# Mutating an antibody Fv against an Acinetobacter DNA-binding protein

The target was a DNA-binding protein from Acinetobacter, or one domain of it: MTNAVEQLLKQNLIERCIGRQEFAHMLNIEPETLDSRIREGRYNKPCKDGRKSYWLLSYVQSVVTNTSESDTVAA

The starting antibody Fv, with heavy and light chains each numbered sequentially, was: VH: QVQLQQPGAELVKPGASVKLSCKASGYTFTYDSMHWVKQRPGRGLEWIGRIRLDIGTAKYNEKFKSKATLTVDKPSSTAYMQLSSLTSEDSAVYYCARLEVGDHPEFKYWGQGTTLTVSS VL: QAVVTQESALTTSPGETVTLTCRSSTGFLDDYIVANWVQEKPDHLFTGLIGGTSNRIPGVPARFSGSLIGDKAALTITGAQTEDEAIYFCALLDSGVAVFGGGTKLTVL

This is the structural model for those sequences.
Amino acid sequence: MTNAVEQLLKQNLIERCIGRQEFAHMLNIEPETLDSRIREGRYNKPCKDGRKSYWLLSYVQSVVTNTSESDTVAA
Amino acid sequence: QVQLQQPGAELVKPGASVKLSCKASGYTFTYDSMHWVKQRPGRGLEWIGRIRLDIGTAKYNEKFKSKATLTVDKPSSTAYMQLSSLTSEDSAVYYCARLEVGDHPEFKYWGQGTTLTVSS
Amino acid sequence: QAVVTQESALTTSPGETVTLTCRSSTGFLDDYIVANWVQEKPDHLFTGLIGGTSNRIPGVPARFSGSLIGDKAALTITGAQTEDEAIYFCALLDSGVAVFGGGTKLTVL
Repeated sequence: MTNAVEQLLKQNLIERCIGRQEFAHMLNIEPETLDSRIREGRYNKPCKDGRKSYWLLSYVQSVVTNTSESDTVAA
Repeated sequence: QVQLQQPGAELVKPGASVKLSCKASGYTFTYDSMHWVKQRPGRGLEWIGRIRLDIGTAKYNEKFKSKATLTVDKPSSTAYMQLSSLTSEDSAVYYCARLEVGDHPEFKYWGQGTTLTVSS
Repeated sequence: QAVVTQESALTTSPGETVTLTCRSSTGFLDDYIVANWVQEKPDHLFTGLIGGTSNRIPGVPARFSGSLIGDKAALTITGAQTEDEAIYFCALLDSGVAVFGGGTKLTVL
């Protein structure tokens, strides 16, 4: 336990896999809206691990930040 | 009530450029994209490209990358397609079609098309 | 480089059910690849019918439905009407890129 926590702290960054439901939640949208934006090409298709789809946290954070900043600048 | 307004016809000379317009009325550009489509008799529909109406980034059919340039003017709610180095092969009807990105991507609204004639 | 294939022509009668199909050379194996169906009537009148493969666009008559049948997208007209005589295009949408089929001429006799 201590070694694992120490390694994460030394990296000063946590990278993990984000699923469809969580990604939509982080954007404050419905999962169906997330799908539609992916089909339109606004967001990347997920990576696959077997049957599971995911995005890296770093990618999702870049989308959340850009979406918020873009909306503010466009207003 | 959303409408996409396109000029009915454009007549241009070979070698020139033309800028075709597609004016949207009835709502704001937020998440939708504008697609452009070429139709010639007997040749069906050819997709040219699409532009995001919010930030103006475009994707193109490789066939049209050197021919077409897509832009958007948000204050006037107008999307544009410029066609360069015109030849008789560019004579066609050109449509704009709005892809609405709600819970499902839908080509809900289509312009009436602009008939482009390239003649000497 | 997807190629979208549709029947060139189909004939039906008023009241009959007819199904138009749309096959992609890349298939519909990816959950993010969807079909749109569009109707062209005389004088270049284009109307969207179906988005997201199966979702009827608001205002479209209930007799139009979209689905997947095997490896093809399908547009079904349940109880065809004479006004349904038109050309029907399938558009494959993938990450903002669209590919149109050649269109199906539907005749209602």

All structures and outcomes described here were predicted by a model and have not been verified by experiment.

## Design 1: light L93D

Light L93, in CDR-L3, rested against target R39 and was changed to aspartate. The mutation was predicted to be strongly deleterious, and the starting design remained the incumbent, the best so far. The model found no reliable binding arrangement. Although aspartate can pair with arginine, burying a charge is costly, particularly near an acid such as target E40.

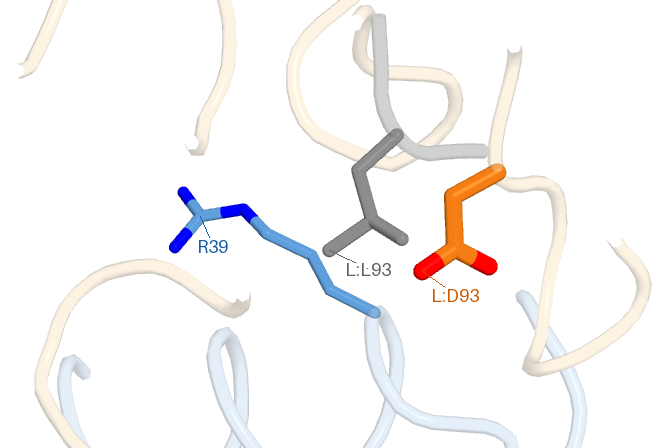
Light L93D beside target R39, with the old side chain in gray, the new one in orange and the target in blue. Only one of the repeated predictions is pictured each time, with dashes for its possible hydrogen bonds; the description keeps to bonds found in a majority of the models.

## Design 2: heavy V101I

Heavy V101, in CDR-H3, touched target S36, R37 and E40. Isoleucine, one carbon larger, was predicted to be neutral and was not kept. It touched only target E40, so the extra bulk apparently bought no useful packing.

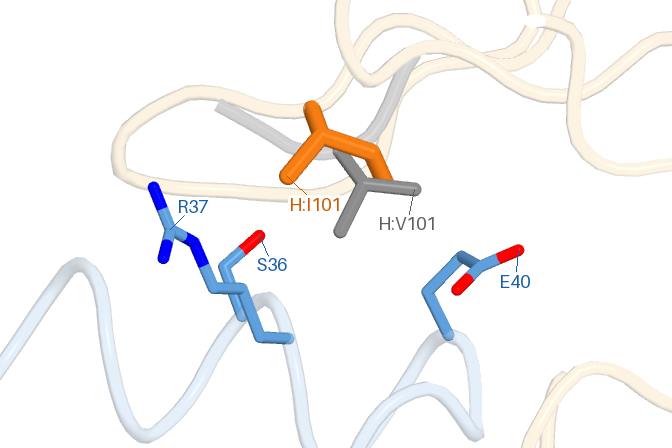
Heavy V101I with target S36, R37 and E40.

## Design 3: light D94W

Tryptophan replaced light D94, a CDR-L3 residue that formed a salt bridge with target K45. The modelled interface deteriorated sharply, and the incumbent stood. The antibody could no longer be placed with confidence. Losing the charge pair and accommodating a large ring may both have contributed.

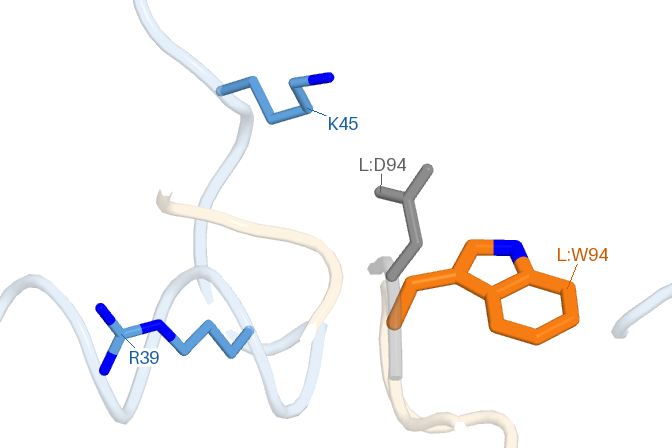
Light D94W with target R39 and K45.

## Design 4: light Y32R

Light Y32, in CDR-L1, lay against target D35, I38, R39 and P46. Arginine in its place was predicted to destabilize the complex severely and was discarded. No dependable pose emerged. The aromatic ring probably supplied a broad packing surface that arginine could not, and a positive charge near target R39 may have outweighed any attraction to target D35.

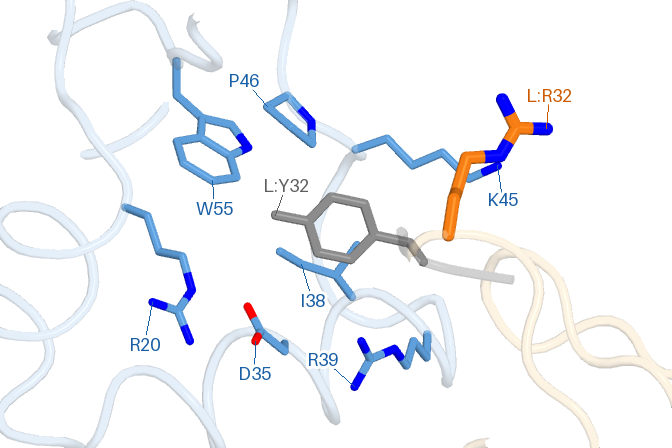
Light Y32R laid onto the earlier design's pose, with target residues including D35, I38, R39 and P46.

## Design 5: heavy R52L

Heavy R52, in CDR-H2, lay against target R42, with their positive charges close together. When it became leucine, the modelled interface improved greatly, and this design became the incumbent. Leucine still packed against target R42, and heavy R50 gained a hydrogen bond to the backbone of target G41. The likely explanation was that leucine removed the repulsion while preserving contact, since the hydrocarbon stem of an arginine makes a good partner for a nonpolar side chain.

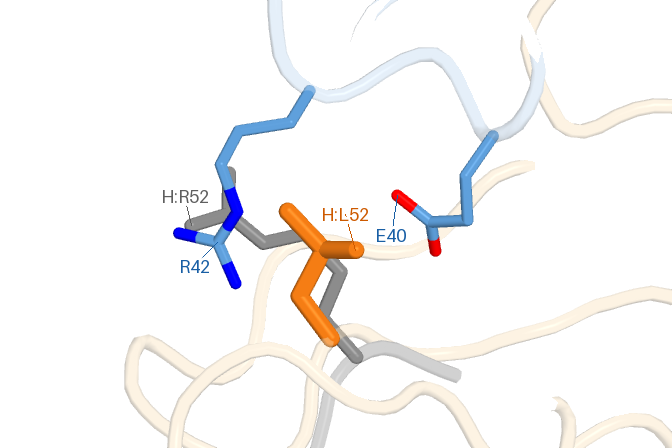
Heavy R52L with target E40 and R42.

## Design 6: light D94Y

With heavy R52L now in place, light D94, the salt-bridge partner of target K45, was changed to tyrosine. This was predicted to be harmful and was not retained. Tyrosine only grazed target R39, while heavy R50 gained packing against target E40 but lost its bond to the target G41 backbone. Both aromatic replacements had removed the negative charge, suggesting that the pairing with target K45 mattered.

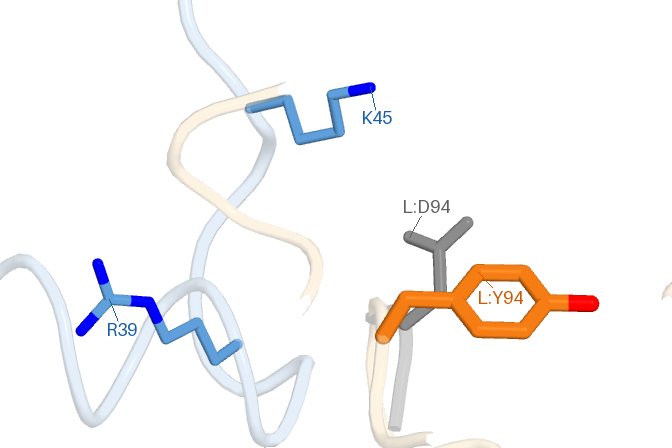
Light D94Y with target R39 and K45.

## Design 7: heavy R50K

Heavy R50, in CDR-H2, formed a salt bridge with target E40 and hydrogen bonds to the backbone of target E40 and G41. Substituting lysine was predicted to destabilize the complex, so arginine stayed. Lysine kept only the bond to the target E40 backbone, and heavy D103 lost its hydrogen bond to target T33. Charge alone seemed insufficient: arginine's branched tip can reach several acceptors in a geometry that lysine's single amine cannot match.

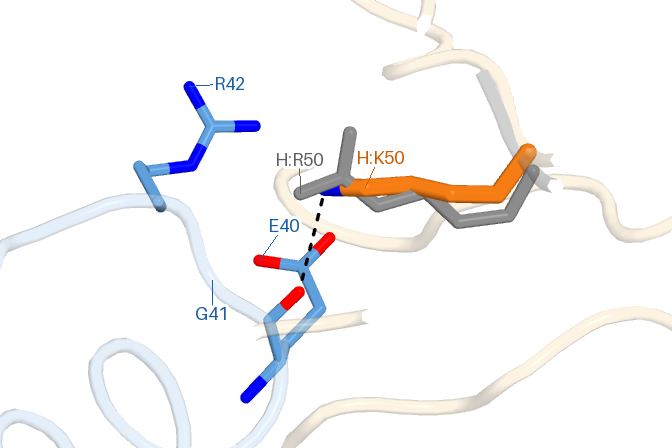
Heavy R50K with target E40, G41 and R42.

## Design 8: light S95G

Light S95, in CDR-L3, made a backbone-to-backbone hydrogen bond with target R39. With glycine there, the modelled interface deteriorated, and the incumbent was unchanged. The backbone bond survived, although light Y32 lost a contact with target K45 that it had made in the incumbent. Glycine may have loosened the loop, as a side chain can influence conformation even when the backbone makes the contact.

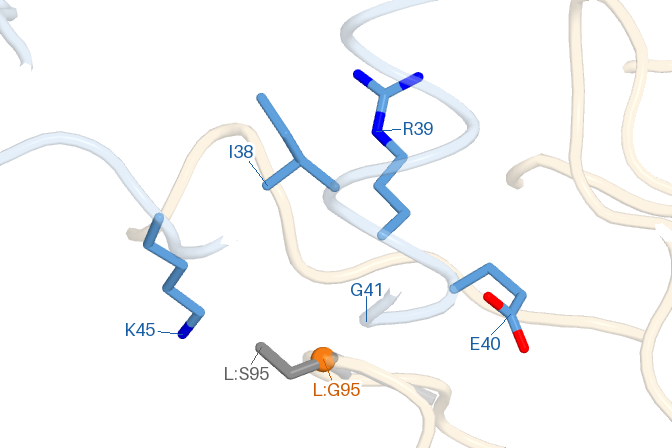
Light S95G with target I38, R39, E40, G41 and K45.

## Design 9: heavy D54L

Leucine replaced heavy D54, which formed a salt bridge from CDR-H2 to target R42. The mutation was predicted to be very harmful and was dropped. Leucine found no lasting contact, and the antibody shifted on the target. Heavy Y31 lost its packing against target R37, and heavy S33 lost its hydrogen bond and packing with target E40. New contacts of heavy P105 with target E40 and light S95 with target I38 did not compensate. The salt bridge had probably helped to fix the antibody's orientation.

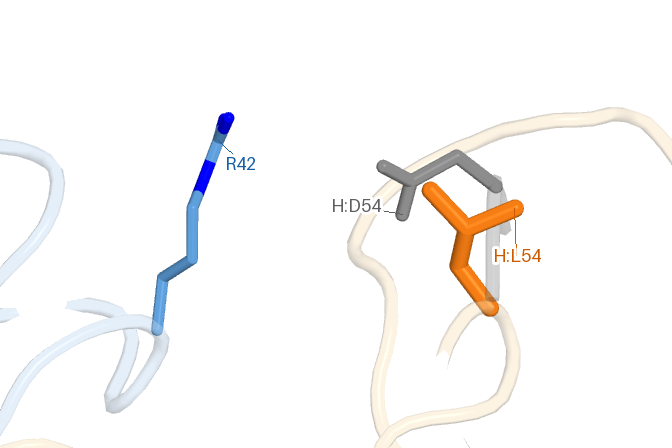
Heavy D54L with target R42.

## Design 10: heavy D103K

Heavy D103, in CDR-H3, touched target E32 and hydrogen-bonded to target T33. Reversing its charge with lysine was predicted to be beneficial, making heavy R52L + heavy D103K the incumbent. Lysine gave up the hydrogen bond but packed against target E30 and E32, and elsewhere light D31 gained a salt bridge with target K48. A positive side chain probably suited this acidic patch better than a negative one, although the lysine itself formed no salt bridge in the model.

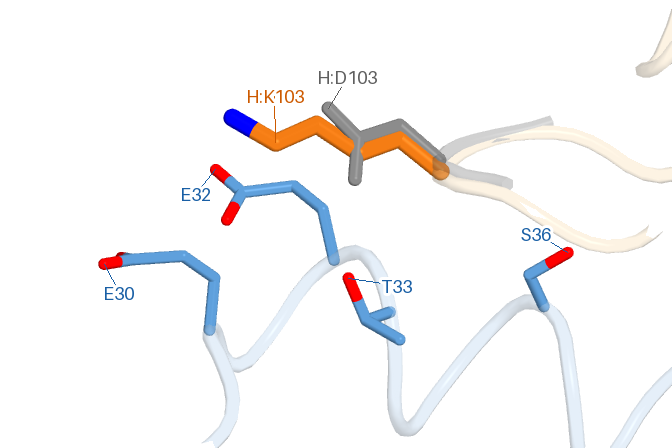
Heavy D103K with target E30, E32, T33 and S36.

## Design 11: light A98W

Light A98, in CDR-L3, had no consistent contact with the target and was changed to tryptophan. The modelled interface deteriorated badly, so alanine was kept. The model gave no trustworthy placement from which to read contacts. One possibility was that the large ring crowded neighbouring antibody residues and disturbed the binding loops.

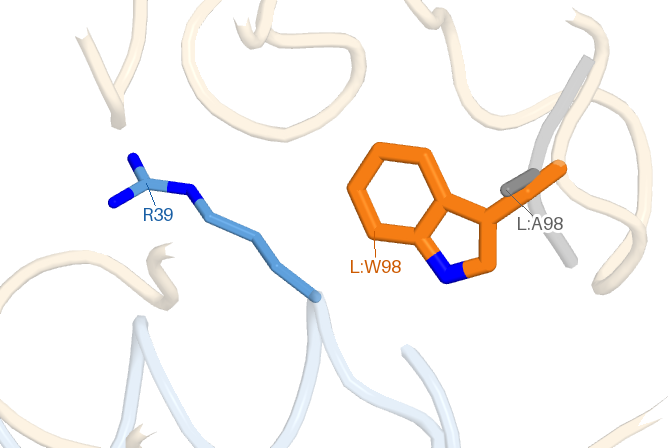
Light A98W laid onto the earlier design's pose, with target R39.

## Design 12: heavy S33D

Heavy S33, in CDR-H1, packed against target E40 and hydrogen-bonded to it. Aspartate here was predicted to be deleterious and was not carried forward. It formed a salt bridge with target R42, but also pressed its negative charge against target E40 without the former hydrogen bond. Heavy Y31 lost contact with target R42, and light D31 lost its salt bridge with target K48. The repulsion and these losses apparently outweighed the new charge pair.

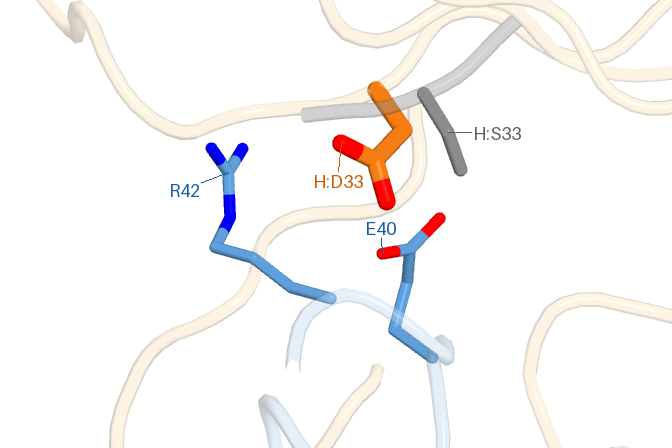
Heavy S33D with target E40 and R42.

## Design 13: light V34Y

Tyrosine replaced light V34, a CDR-L1 residue touching target R39. The change was predicted to destabilize the complex greatly, and the incumbent held. Tyrosine still touched target R39, and heavy K103 gained a backbone hydrogen bond to that residue. However, packing was lost between heavy V101 and target R37, heavy K103 and target E32, and heavy P105 and target S36. The larger side chain may have pushed CDR-H3 out of alignment with the target helix.

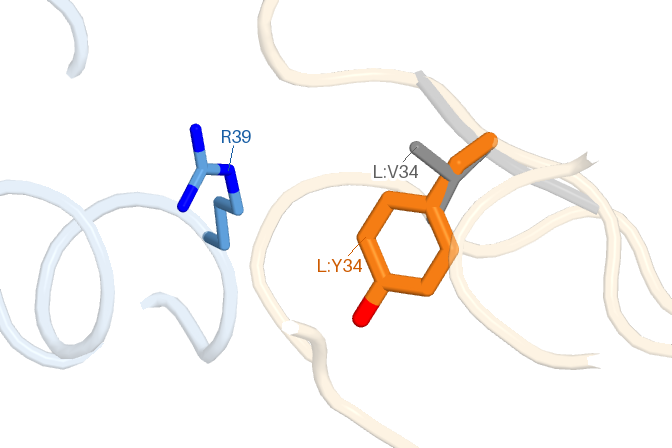
Light V34Y with target R39, the old binder laid onto the new pose.

## Design 14: light S95T

Light S95, whose backbone bonded to that of target R39, was changed to threonine. The mutation was predicted to be harmful and was set aside. Threonine preserved the bond and added packing against target I38 and K45, so the contacts did not explain the result. Together with the glycine variant, it suggested that this loop was sensitive to both removing and branching the side chain.

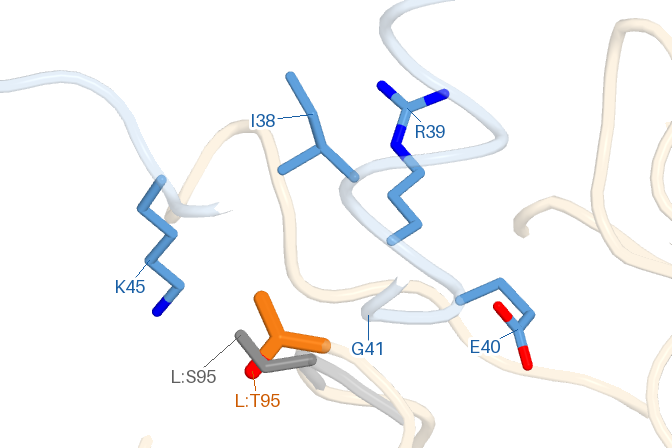
Light S95T with target I38, R39, E40, G41 and K45.

## Design 15: light L93H

Light L93, still resting against target R39, was changed to histidine. This was predicted to be harmless but offered no clear gain, and leucine stayed. Histidine hydrogen-bonded to the backbone of target R39 and to target E40. Heavy H35 also gained a hydrogen bond to target E40, and heavy V101 and H104 gained backbone hydrogen bonds to target S36. These bonds may only have repaid the lost packing and the cost of stripping water from polar groups. The contrast with aspartate suggested that negative charge, more than polarity, had been the difficulty here.

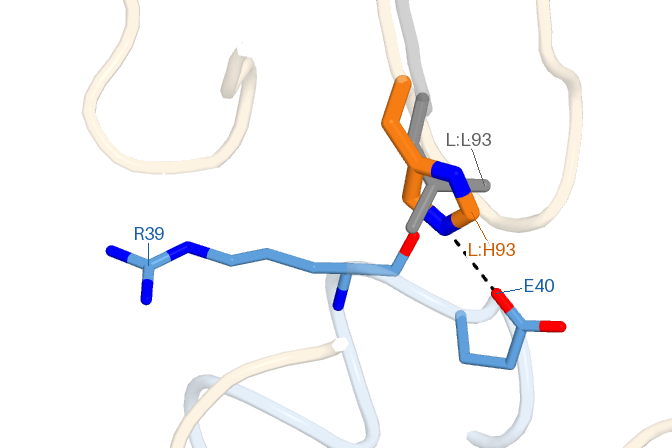
Light L93H with target R39 and E40.

## Design 16: heavy E100D

Heavy E100, in CDR-H3, made no persistent contact with the target and was shortened to aspartate. The modelled interface neither improved nor deteriorated appreciably, and the mutation was not adopted. Aspartate likewise found no regular partner, although heavy V101 gained a backbone hydrogen bond to target S36. Keeping the same charge outside the contact surface probably changed little.

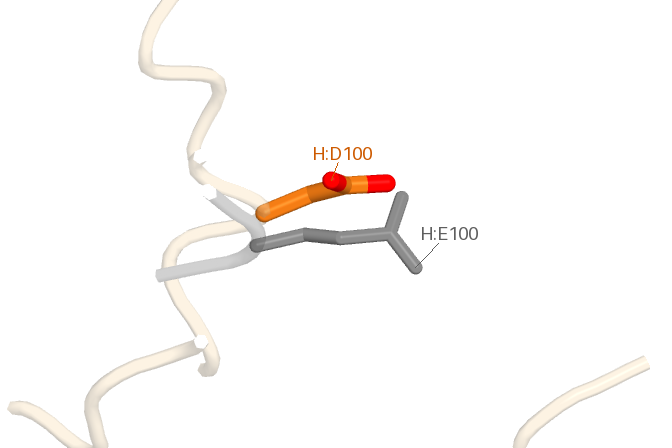
Heavy E100D, with no target residue close enough to be drawn.

## The resulting antibody

The best design overall was heavy R52L + heavy D103K. Its modelled interface was greatly improved over the start, though predicted with only moderate confidence.

Its sequence was: VH: QVQLQQPGAELVKPGASVKLSCKASGYTFTYDSMHWVKQRPGRGLEWIGRILLDIGTAKYNEKFKSKATLTVDKPSSTAYMQLSSLTSEDSAVYYCARLEVGKHPEFKYWGQGTTLTVSS VL: QAVVTQESALTTSPGETVTLTCRSSTGFLDDYIVANWVQEKPDHLFTGLIGGTSNRIPGVPARFSGSLIGDKAALTITGAQTEDEAIYFCALLDSGVAVFGGGTKLTVL

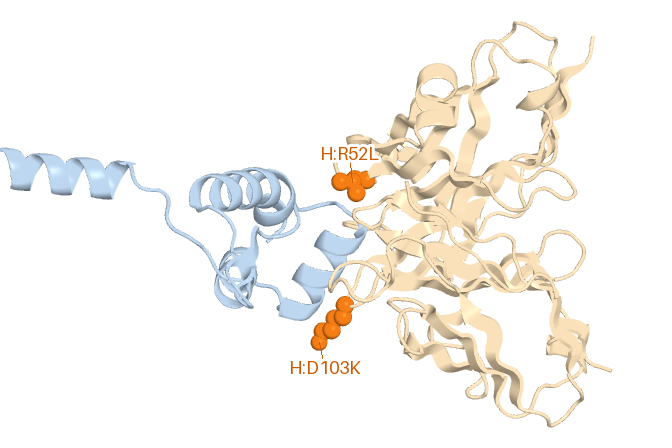
The whole final complex, with the target in pale blue, the binder in pale orange and the side chains of heavy R52L + heavy D103K as orange spheres.

## What this target wants from a binder

The predictions favored a binder built around target R39 and E40, at the end of a helix. Target R39 was enclosed by aromatic light Y32, compact light V34, light L93 and heavy P105, with backbone hydrogen bonds from light D31, S95 and G96. Target E40 was best served by arginine at heavy 50 and a small, neutral hydrogen-bonding residue at heavy 33, with nonpolar packing from heavy L99 and V101.

Around this centre, the predictions favored matching the local charge. Aspartates at heavy 54 and light 94 paired with target R42 and K45, respectively. Nonpolar leucine at heavy 52 suited the flank of target R42, and lysine at heavy 103 suited target E30 and E32.

The predictions disfavored like charges beside target E40 or R42, an acid at light 93, and the loss of the established salt bridges or the ring at light 32. They also argued against large aromatics at light 34, 94 and 98, and preferred serine to glycine or threonine at light 95. Additional contacts alone were no assurance of a better modelled interface.